Shaping a nanobody against CheD

A phenylalanine on a loop of CheD, a probable chemoreceptor glutamine deamidase from an unclassified Desulfobacula, offered a broad aromatic surface for a nanobody to lean on. All the structures and outcomes here were predicted by a model, and none came from an experiment.

The target sequence was: MTQDTRPVVQDYFLRPGFIYLPERPTTISTVLGSSVAVSLYDRSLKTGGMSHFLFPHVKGRDKATSFYGNVAVLTLIRMMTGNGSKASNLEAQVFGGAFNTEVSKRDIGRDNLRTARHILLNQKIKIVSEDVGGELGRKIVFNTSTYEIGILKVGRLRESDWYPYSNDR

The starting nanobody, numbered sequentially rather than by an antibody scheme, was: QVQLVESGGGLVQAGGSLRLSCAASGFTILDSVVYWYRQAPGKEREWVAAIVPDVGFTEYADSVKGRFTISRDNAKNTVYLQMNSLKPEDTAVYYCYVDGLGSYWGQGTQVTVSA

Predicted complex (target, then binder):
């Protein structure tokens, strides 16, 4: 078999506060600062998805949205287990959580990272890699069919990293 | 190039109102997470409000809930912070920040609330 017979791979930009678990091969991309993205994948079922959250925790059901880590990460896990994955077969990767601690005592990036790690540990899901912390923003590219991840860290994101069709100049 | 420009600060009496603007150029703010931060003299910079303009998500620090409202104008590629019922403890330099821009902080806009 050659690369010419590969399945068609869709592109999807995962916006902050969203969770995406595609039904077909997809290249999921996202941009992170203090926010955190968690990828989950199950090699046996060949399924993978990603969540992107902004704040660590929400209290009360009325504000229980995927903008919060305690909702976003658990929801992605439940979506995958609802599709037949076992937690013992899930592998997680964690990205983001940047912040300059010398600027503020409230390190939202560290709090976000702690939330993701805590939930994954409590759900007995192995974190197989991380690219977290520091001061740099990240562009993440995750291929749900190959499970490969690409990471670009920059001090300042270019418009093309965010909007490839920028003709507003 | 990506730029953020804050404006709208000034001197106001306690109980008054101000509207701050954060205008973006070089990208659209629709897909971004936009924060307002503030820094009072002698204190560390603290988060105040957040918006994801595309979906309308907003969140506020407890100290400003009910008094401040973050909003957007997509046609002007601008995010606003409406500050009502201002208190002397709201005195600070206010910065807007887009998640993913690293450690870039513009000059900010000064808000001074007199007793």
């Amino acid at each position: 078999m050659t690369q010419d017979t590969r399945p068609v791979v869709q592109d999807y930009f995962l916006r902050p506060g969203f969770i995406y678990l595609p039904e077909r091969p997809t290249t999921i991309s996202t941009v992170l600062g203090s926010s955190v993205a968690v990828s989950l994948y199950d090699r046996s079922l060949k399924t993978g998805g990603m969540s992107h959250f902004l704040f660590p925790h929400v209290k009360g059901r009325d504000k229980a949205t995927s903008f919060y880590g305690n909702v976003a990460v658990l929801t992605l896990i439940r979506m995958m287990t609802g599709n037949g994955s076992k937690a013992s077969n899930l592998e997680a990767q964690v990205f983001g959580g940047a912040f300059n601690t010398e600027v503020s005592k409230r390190d939202i990036g560290r709090d976000n990272l702690r939330t993701a790690r805590h939930i994954l540990l409590n759900q007995k899901i192995k974190i197989v890699s991380e690219d977290v912390g520091g001061e740099l923003g990240r562009k993440i590219v995750f291929n749900t069919s190959t499970y490969e991840i690409g990471i670009l860290k920059v001090g300042r994101l270019r418009e093309s990293d965010w909007y490839p069709y920028s003709n507003d100049r | 190039q990506v730029q953020l420009v804050e404006s709208g600060g000034g001197l106001v009496q306690a109980g008054g109102s101000l509207r701050l603007s954060c205008a973006a150029s070089g990208f659209t703010i629709l897909d971004s997470v936009v924060y307002w931060y503030r820094q009072a003299p002698g204190k560390e910079r603290e988060w105040v409000a957040a918006i994801v303009p595309d979906v309308g998500f907003t969140e506020y620090a407890d100290s400003v809930k009910g008094r401040f409202t973050i909003s957007r104008d997509n046609a002007k590629n601008t995010v606003y912070l409406q500050m009502n019922s201002l208190k002397p403890e709201d005195t600070a330099v206010y910065y807007c920040y887009v998640d993913g821009l690293g450690s870039y902080w513009g000059q900010g806009t000064q808000v001074t609330v007199s007793a």

The binder's Tyr35, Trp47 and Phe57 gathered around that phenylalanine, target Phe55. In CDR2, Asp54 formed a salt bridge with target Arg15, and in CDR3, Asp99 hydrogen-bonded to the target loop from Gly33 to Ser35. Each design was built on, and compared with, the best so far, called the template.

The first design changed binder Gly102 to Phe, and the modelled interaction got stronger. This CDR3 glycine had only grazed the target, whereas the ring lay against target Val154 through Leu157 and Trp162, probably burying nonpolar surface. The pose shifted, and binder Leu101 gained a backbone hydrogen bond with target Gly137. Phe102 joined the template.

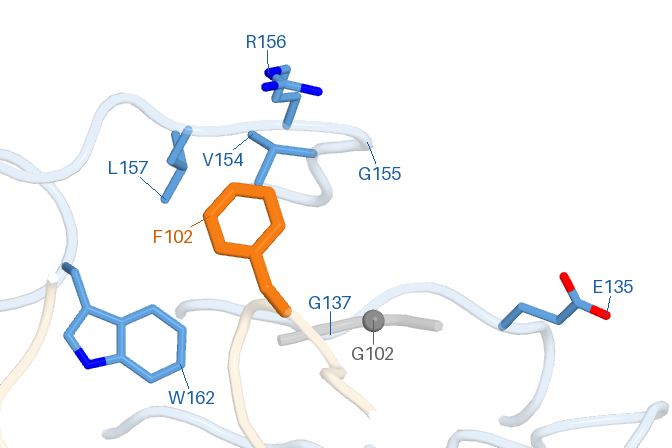
Gly102 to Phe, with the old residue gray, the new one orange, and target residues including Val154, Leu157 and Trp162 blue. Only one of the repeated predictions is pictured each time, with dashes for its possible hydrogen bonds; the text counts only contacts that most of the models share.

Changing binder Gly100 to Ser and Leu101 to Ile weakened the modelled interaction. Serine added little contact, while isoleucine reached target Val154 but gave up Val31, Leu157 and the backbone bond to Gly137. Branching near the backbone may have suited this surface less well, though the pair left the cause open.

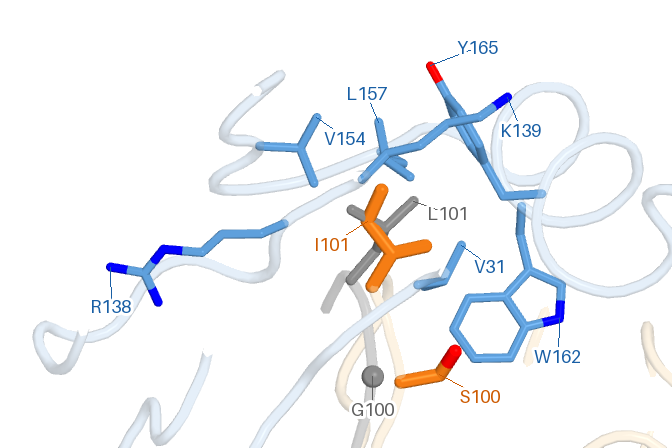
Gly100 to Ser and Leu101 to Ile, with target Val31, Arg138, Lys139 and Val154.

With binder Asp54 to Gln and Gly100 to Thr, the modelled interaction became much weaker. Glutamine traded the salt bridge to target Arg15 for a hydrogen bond. Threonine met target Trp162 and made a backbone bond with target Gly33, but binder Leu101 lost its bond to target Gly137, suggesting that CDR3 had been disturbed.

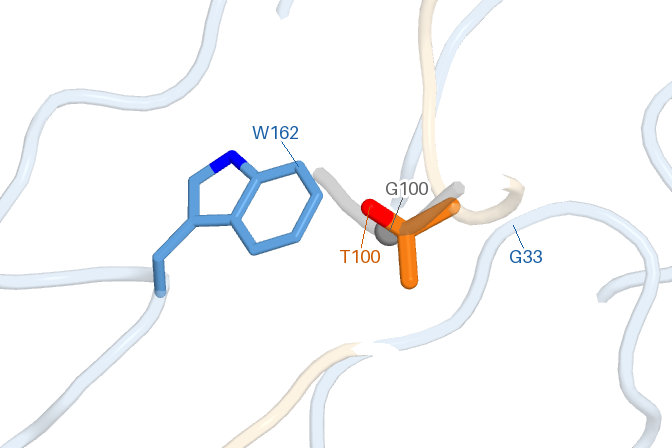
Gly100 to Thr, with target Gly33 and Trp162.

Binder Val52 to Ala, in CDR2, gave a weaker modelled interaction. Alanine settled against target Phe67, which valine had only grazed, yet over in CDR3, Leu101 lost target Val31 and its bond to Gly137. The cost may therefore have been indirect.

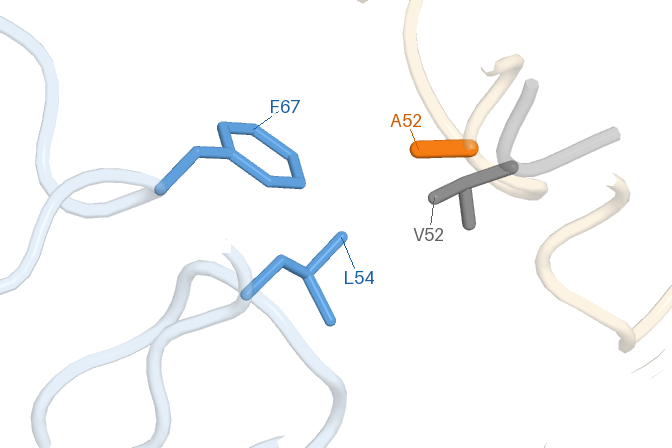
Val52 to Ala, with target Leu54 and Phe67.

Next came binder Asp99 to Ser, and the modelled interaction weakened sharply. Aspartate had hydrogen-bonded to both the backbone and side chain of target Ser34. The variant could not be placed reliably, but a shorter, uncharged serine plausibly could not reproduce those bonds.

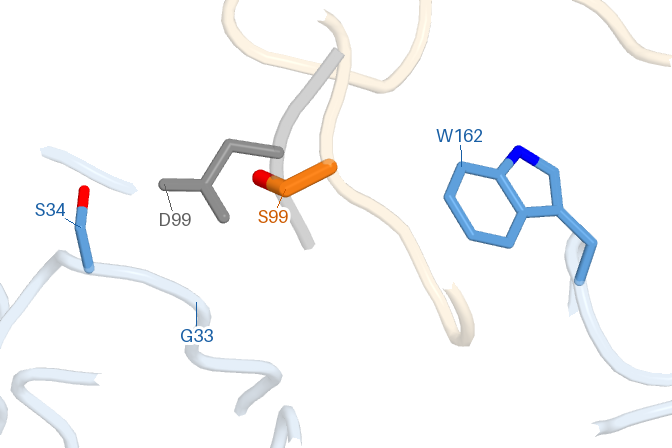
Asp99 to Ser, laid onto the earlier design's pose, with target Gly33, Ser34 and Trp162.

Changing binder Gly100 to Tyr left the modelled interaction about the same. The ring found target Val31, Leu32, Leu157 and Trp162, while binder Leu101 lost target Val31, Arg138 and the Gly137 bond. A large residue could fit, apparently at its neighbour's expense, and the template kept glycine.

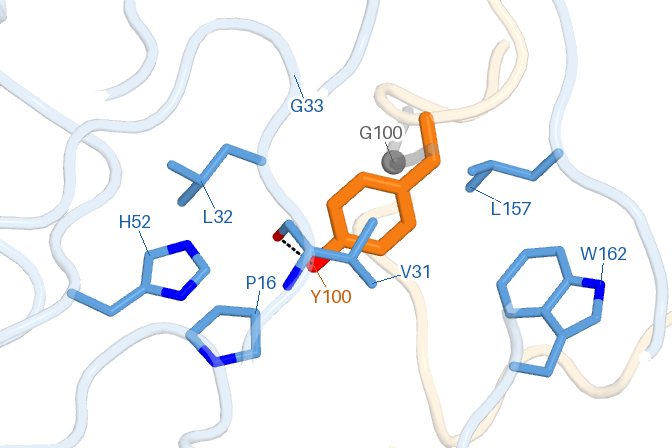
Gly100 to Tyr, with target Val31, Leu32, Leu157 and Trp162.

In the binder's CDR1, Gly26 to Leu and Val33 to Leu together strengthened the modelled interaction. Leu26 only brushed target Leu157. Leu33 lightly touched target Leu54 and Phe55, where valine had rested against Leu54. These contacts did not explain the gain or show which change mattered. Both were carried forward.

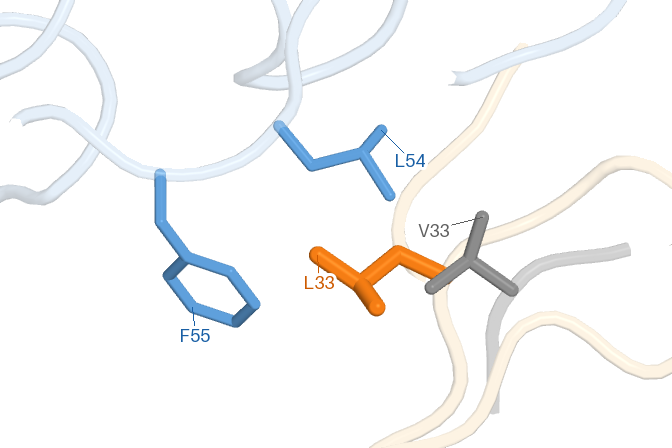
Val33 to Leu, with target Leu54 and Phe55.

Returning binder Leu26 to Gly while changing Leu101 to Ile made the modelled interaction weaker. Position 26 lost its faint contact, and isoleucine held target Val31 and Val154 but let go of Gly137 and Arg138. Either loss could have contributed.

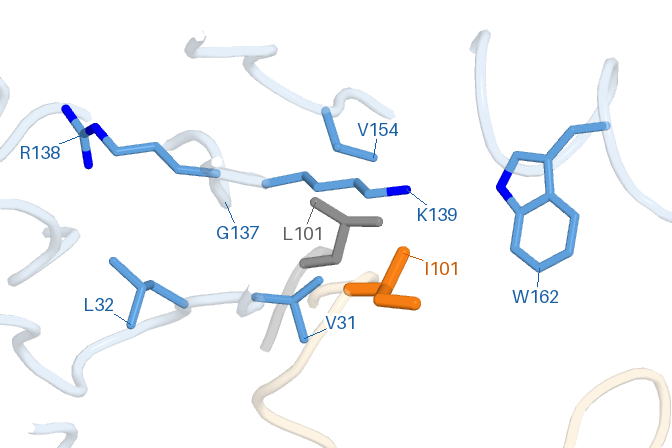
Leu101 to Ile, with target Val31, Gly137, Arg138 and Val154.

Binder Leu33 to Tyr produced a far weaker modelled interaction. No dependable pose emerged, so the new contacts were unknown. Leucine had sat lightly beside target Leu54 and Phe55, and a rigid ring with a hydroxyl may have been too large there.

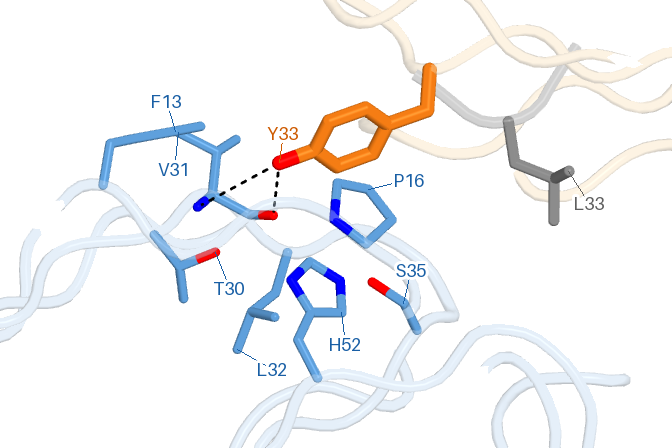
Leu33 to Tyr, with target Phe13, Pro16, Leu32 and His52.

In the binder's CDR3, Tyr97 to Arg came with Ser103 to Asn, and the modelled interaction grew weaker. Tyrosine had lain against target Asn100 and Val103, while arginine found no lasting partner. Position 103 made only glancing contact either way. Losing the ring was a plausible cause, though the two changes were not separated.

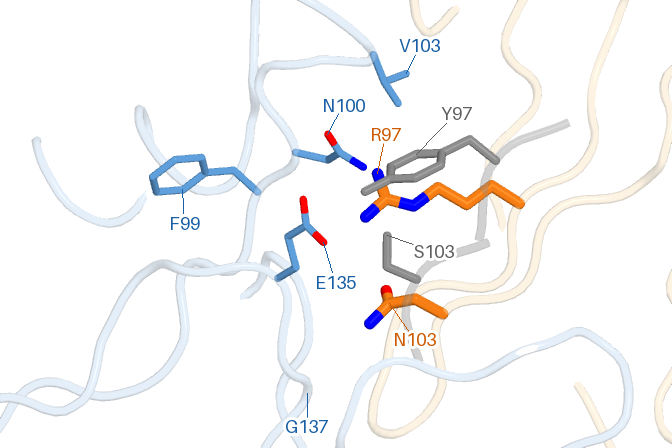
Tyr97 to Arg and Ser103 to Asn, with target Asn100, Val103, Glu135 and Gly137.

With binder Val52 to Asp, the modelled interaction got much weaker. Valine had rested on target Pro16 in this template, whereas aspartate merely skimmed target Leu54. A charge in such nonpolar surroundings probably shed water without finding a partner.

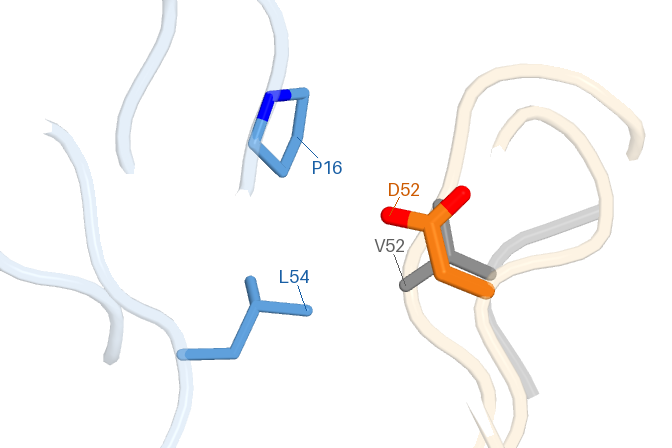
Val52 to Asp, with target Pro16 and Leu54.

On its own, binder Leu101 to Ile weakened the modelled interaction. Isoleucine kept target Val31, Arg138 and Val154 and added Lys139, but lost Gly137. The two side chains are equal in size, so shape was the likely difference, and every design with isoleucine here had lost that Gly137 contact.

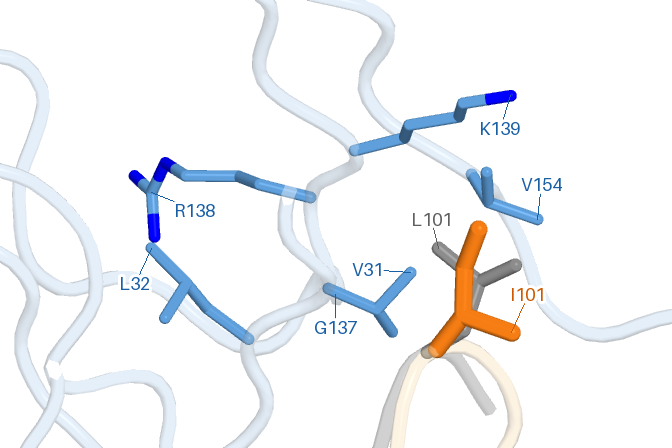
Leu101 to Ile, with target Val31, Gly137, Arg138, Lys139 and Val154.

Pairing binder Val52 to Ile with Gly100 to Val left the modelled interaction far weaker. Isoleucine met target Leu54 and Phe67 in place of Pro16, and the new valine only brushed target Gly33 and Leu157. The pose moved, parting binder Leu101 from target Arg138 and binder Phe102 from target Val154. Either change might have unseated CDR3.

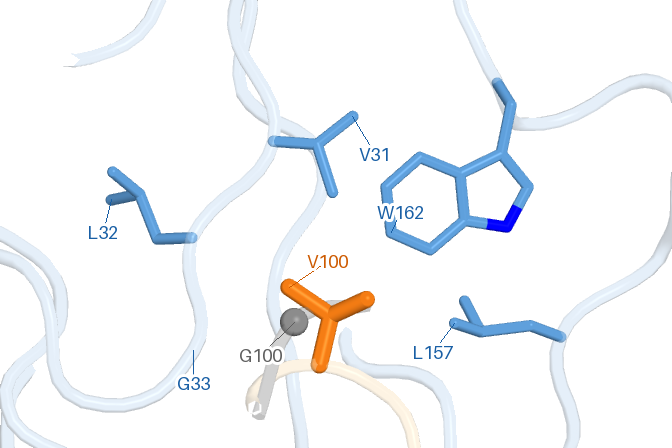
Gly100 to Val, with target Val31, Gly33, Leu157 and Trp162.

Binder Leu33 to Ile and Asp54 to Pro greatly weakened the modelled interaction. Isoleucine leaned on target Pro16, and proline touched target Arg15 without the salt bridge. The nanobody sat differently, and its Val55 left target Phe67. Proline may have bent CDR2, but the isoleucine could also have contributed.

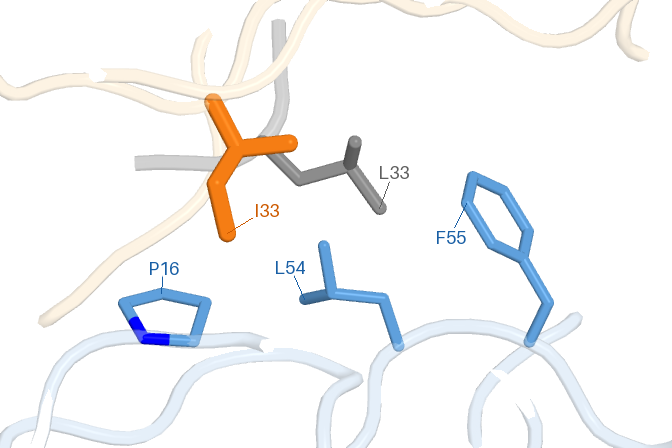
Leu33 to Ile, with target Pro16, Leu54 and Phe55.

After binder Ile29 to Phe and Phe57 to Pro, the modelled interaction was much weaker. Position 29, in CDR1, had no consistent contact before or after. Phe57 had spanned target Leu54, Phe55, Phe67 and Tyr68, and proline kept only the last two. Binder Tyr35 also lost target Phe55, suggesting that the aromatic cluster had loosened.

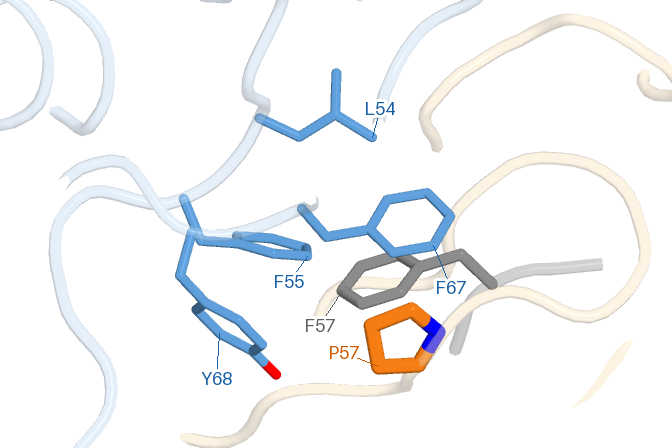
Phe57 to Pro, with target Leu54, Phe55, Phe67 and Tyr68.

Changing binder Asp54 to Tyr and Phe57 to Ser weakened the modelled interaction sharply. The placement was too uncertain to read contacts from. The pair removed both the charge facing target Arg15 and the ring covering the patch around target Phe55, which a small polar serine seemed unlikely to replace.

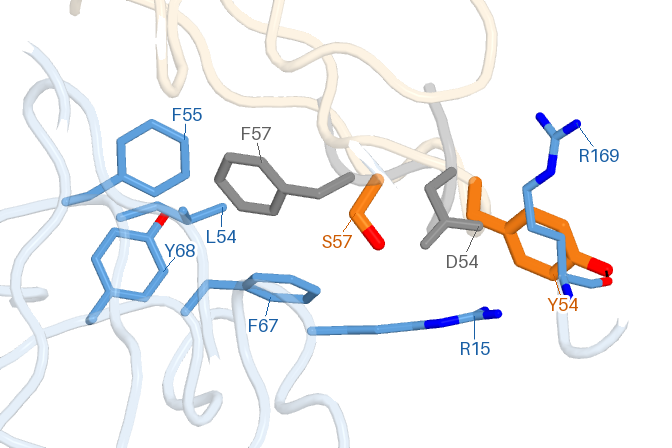
Asp54 to Tyr and Phe57 to Ser, with target Arg15, Leu54, Phe55, Phe67 and Tyr68.

With binder Thr28 to Met and Asp54 to Ser, the modelled interaction got stronger. Neither residue at position 28 held a lasting contact, and serine only grazed target Arg15, so the salt bridge proved dispensable in this combination. Binder Lys65 no longer sat near the like charge of target Lys63, but losing designs had shared that relief, leaving the gain unexplained. Both changes entered the template.

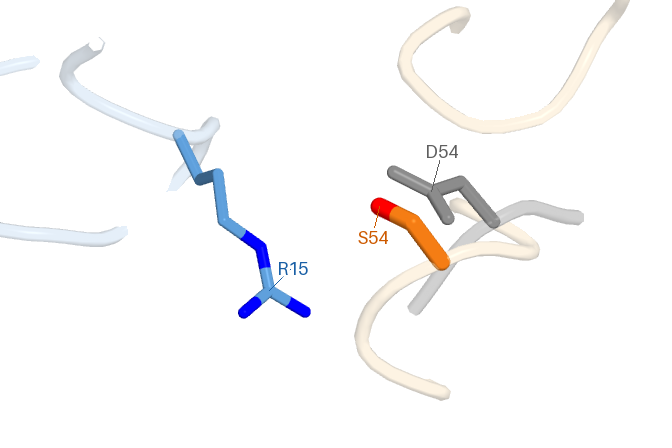
Asp54 to Ser, with target Arg15.

Returning binder Met28 to Thr alongside Phe57 to Pro made the modelled interaction far weaker. Position 28 still had no regular partner. Proline kept target Phe55 and Phe67 but lost Leu54 and Tyr68, and the pose changed. This again pointed to the ring, although Phe57 was never changed alone.

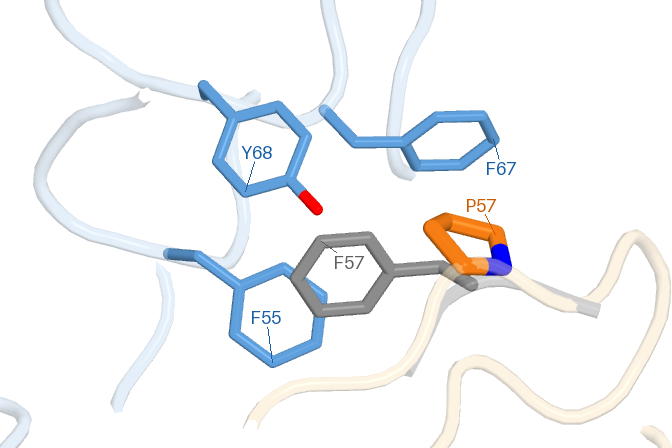
Phe57 to Pro, with the old binder laid onto the new pose beside target Phe55, Phe67 and Tyr68.

The best design overall carried Gly26 to Leu, Thr28 to Met, Val33 to Leu, Asp54 to Ser and Gly102 to Phe. Its modelled interaction was far stronger than that of the starting nanobody, and its interface was predicted with confidence.

Its sequence was: QVQLVESGGGLVQAGGSLRLSCAASLFMILDSLVYWYRQAPGKEREWVAAIVPSVGFTEYADSVKGRFTISRDNAKNTVYLQMNSLKPEDTAVYYCYVDGLFSYWGQGTQVTVSA

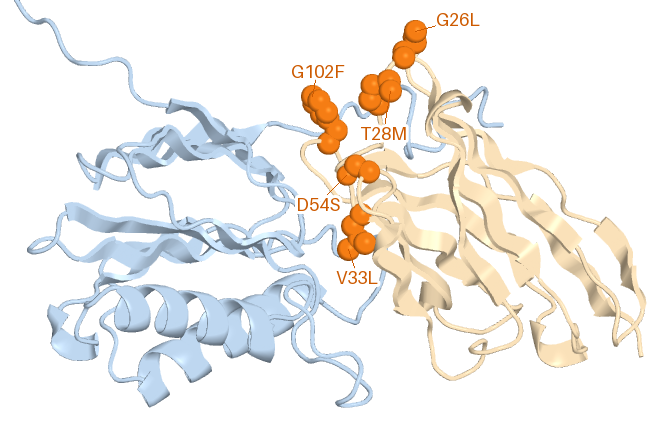
The whole final complex, with the target pale blue, the binder pale orange, and the side chains that differ from the start as orange spheres.

The predictions favored a binder that surrounded target Phe55 with aromatic side chains at positions 35, 47 and 57. In CDR3, they favored aspartate at 99 to hydrogen-bond with target Ser34, leucine at 101 against target Val31, Arg138 and Val154, and phenylalanine at 102 against target Val154 and Leu157. Binder Tyr97, with framework Tyr37, Glu44 and Arg45, held the target loop from Glu102 to Lys105, though those framework positions were never varied. Moderate nonpolar side chains suited binder positions 33 and 52, and position 54 did not need a charge.

The predictions argued against tyrosine at binder position 33, alanine or aspartate at 52, serine at 99 and isoleucine at 101. With less certainty, because the changes came in pairs, they also argued against removing the rings at 57 and 97, and no design that replaced glycine at 100 improved on its template.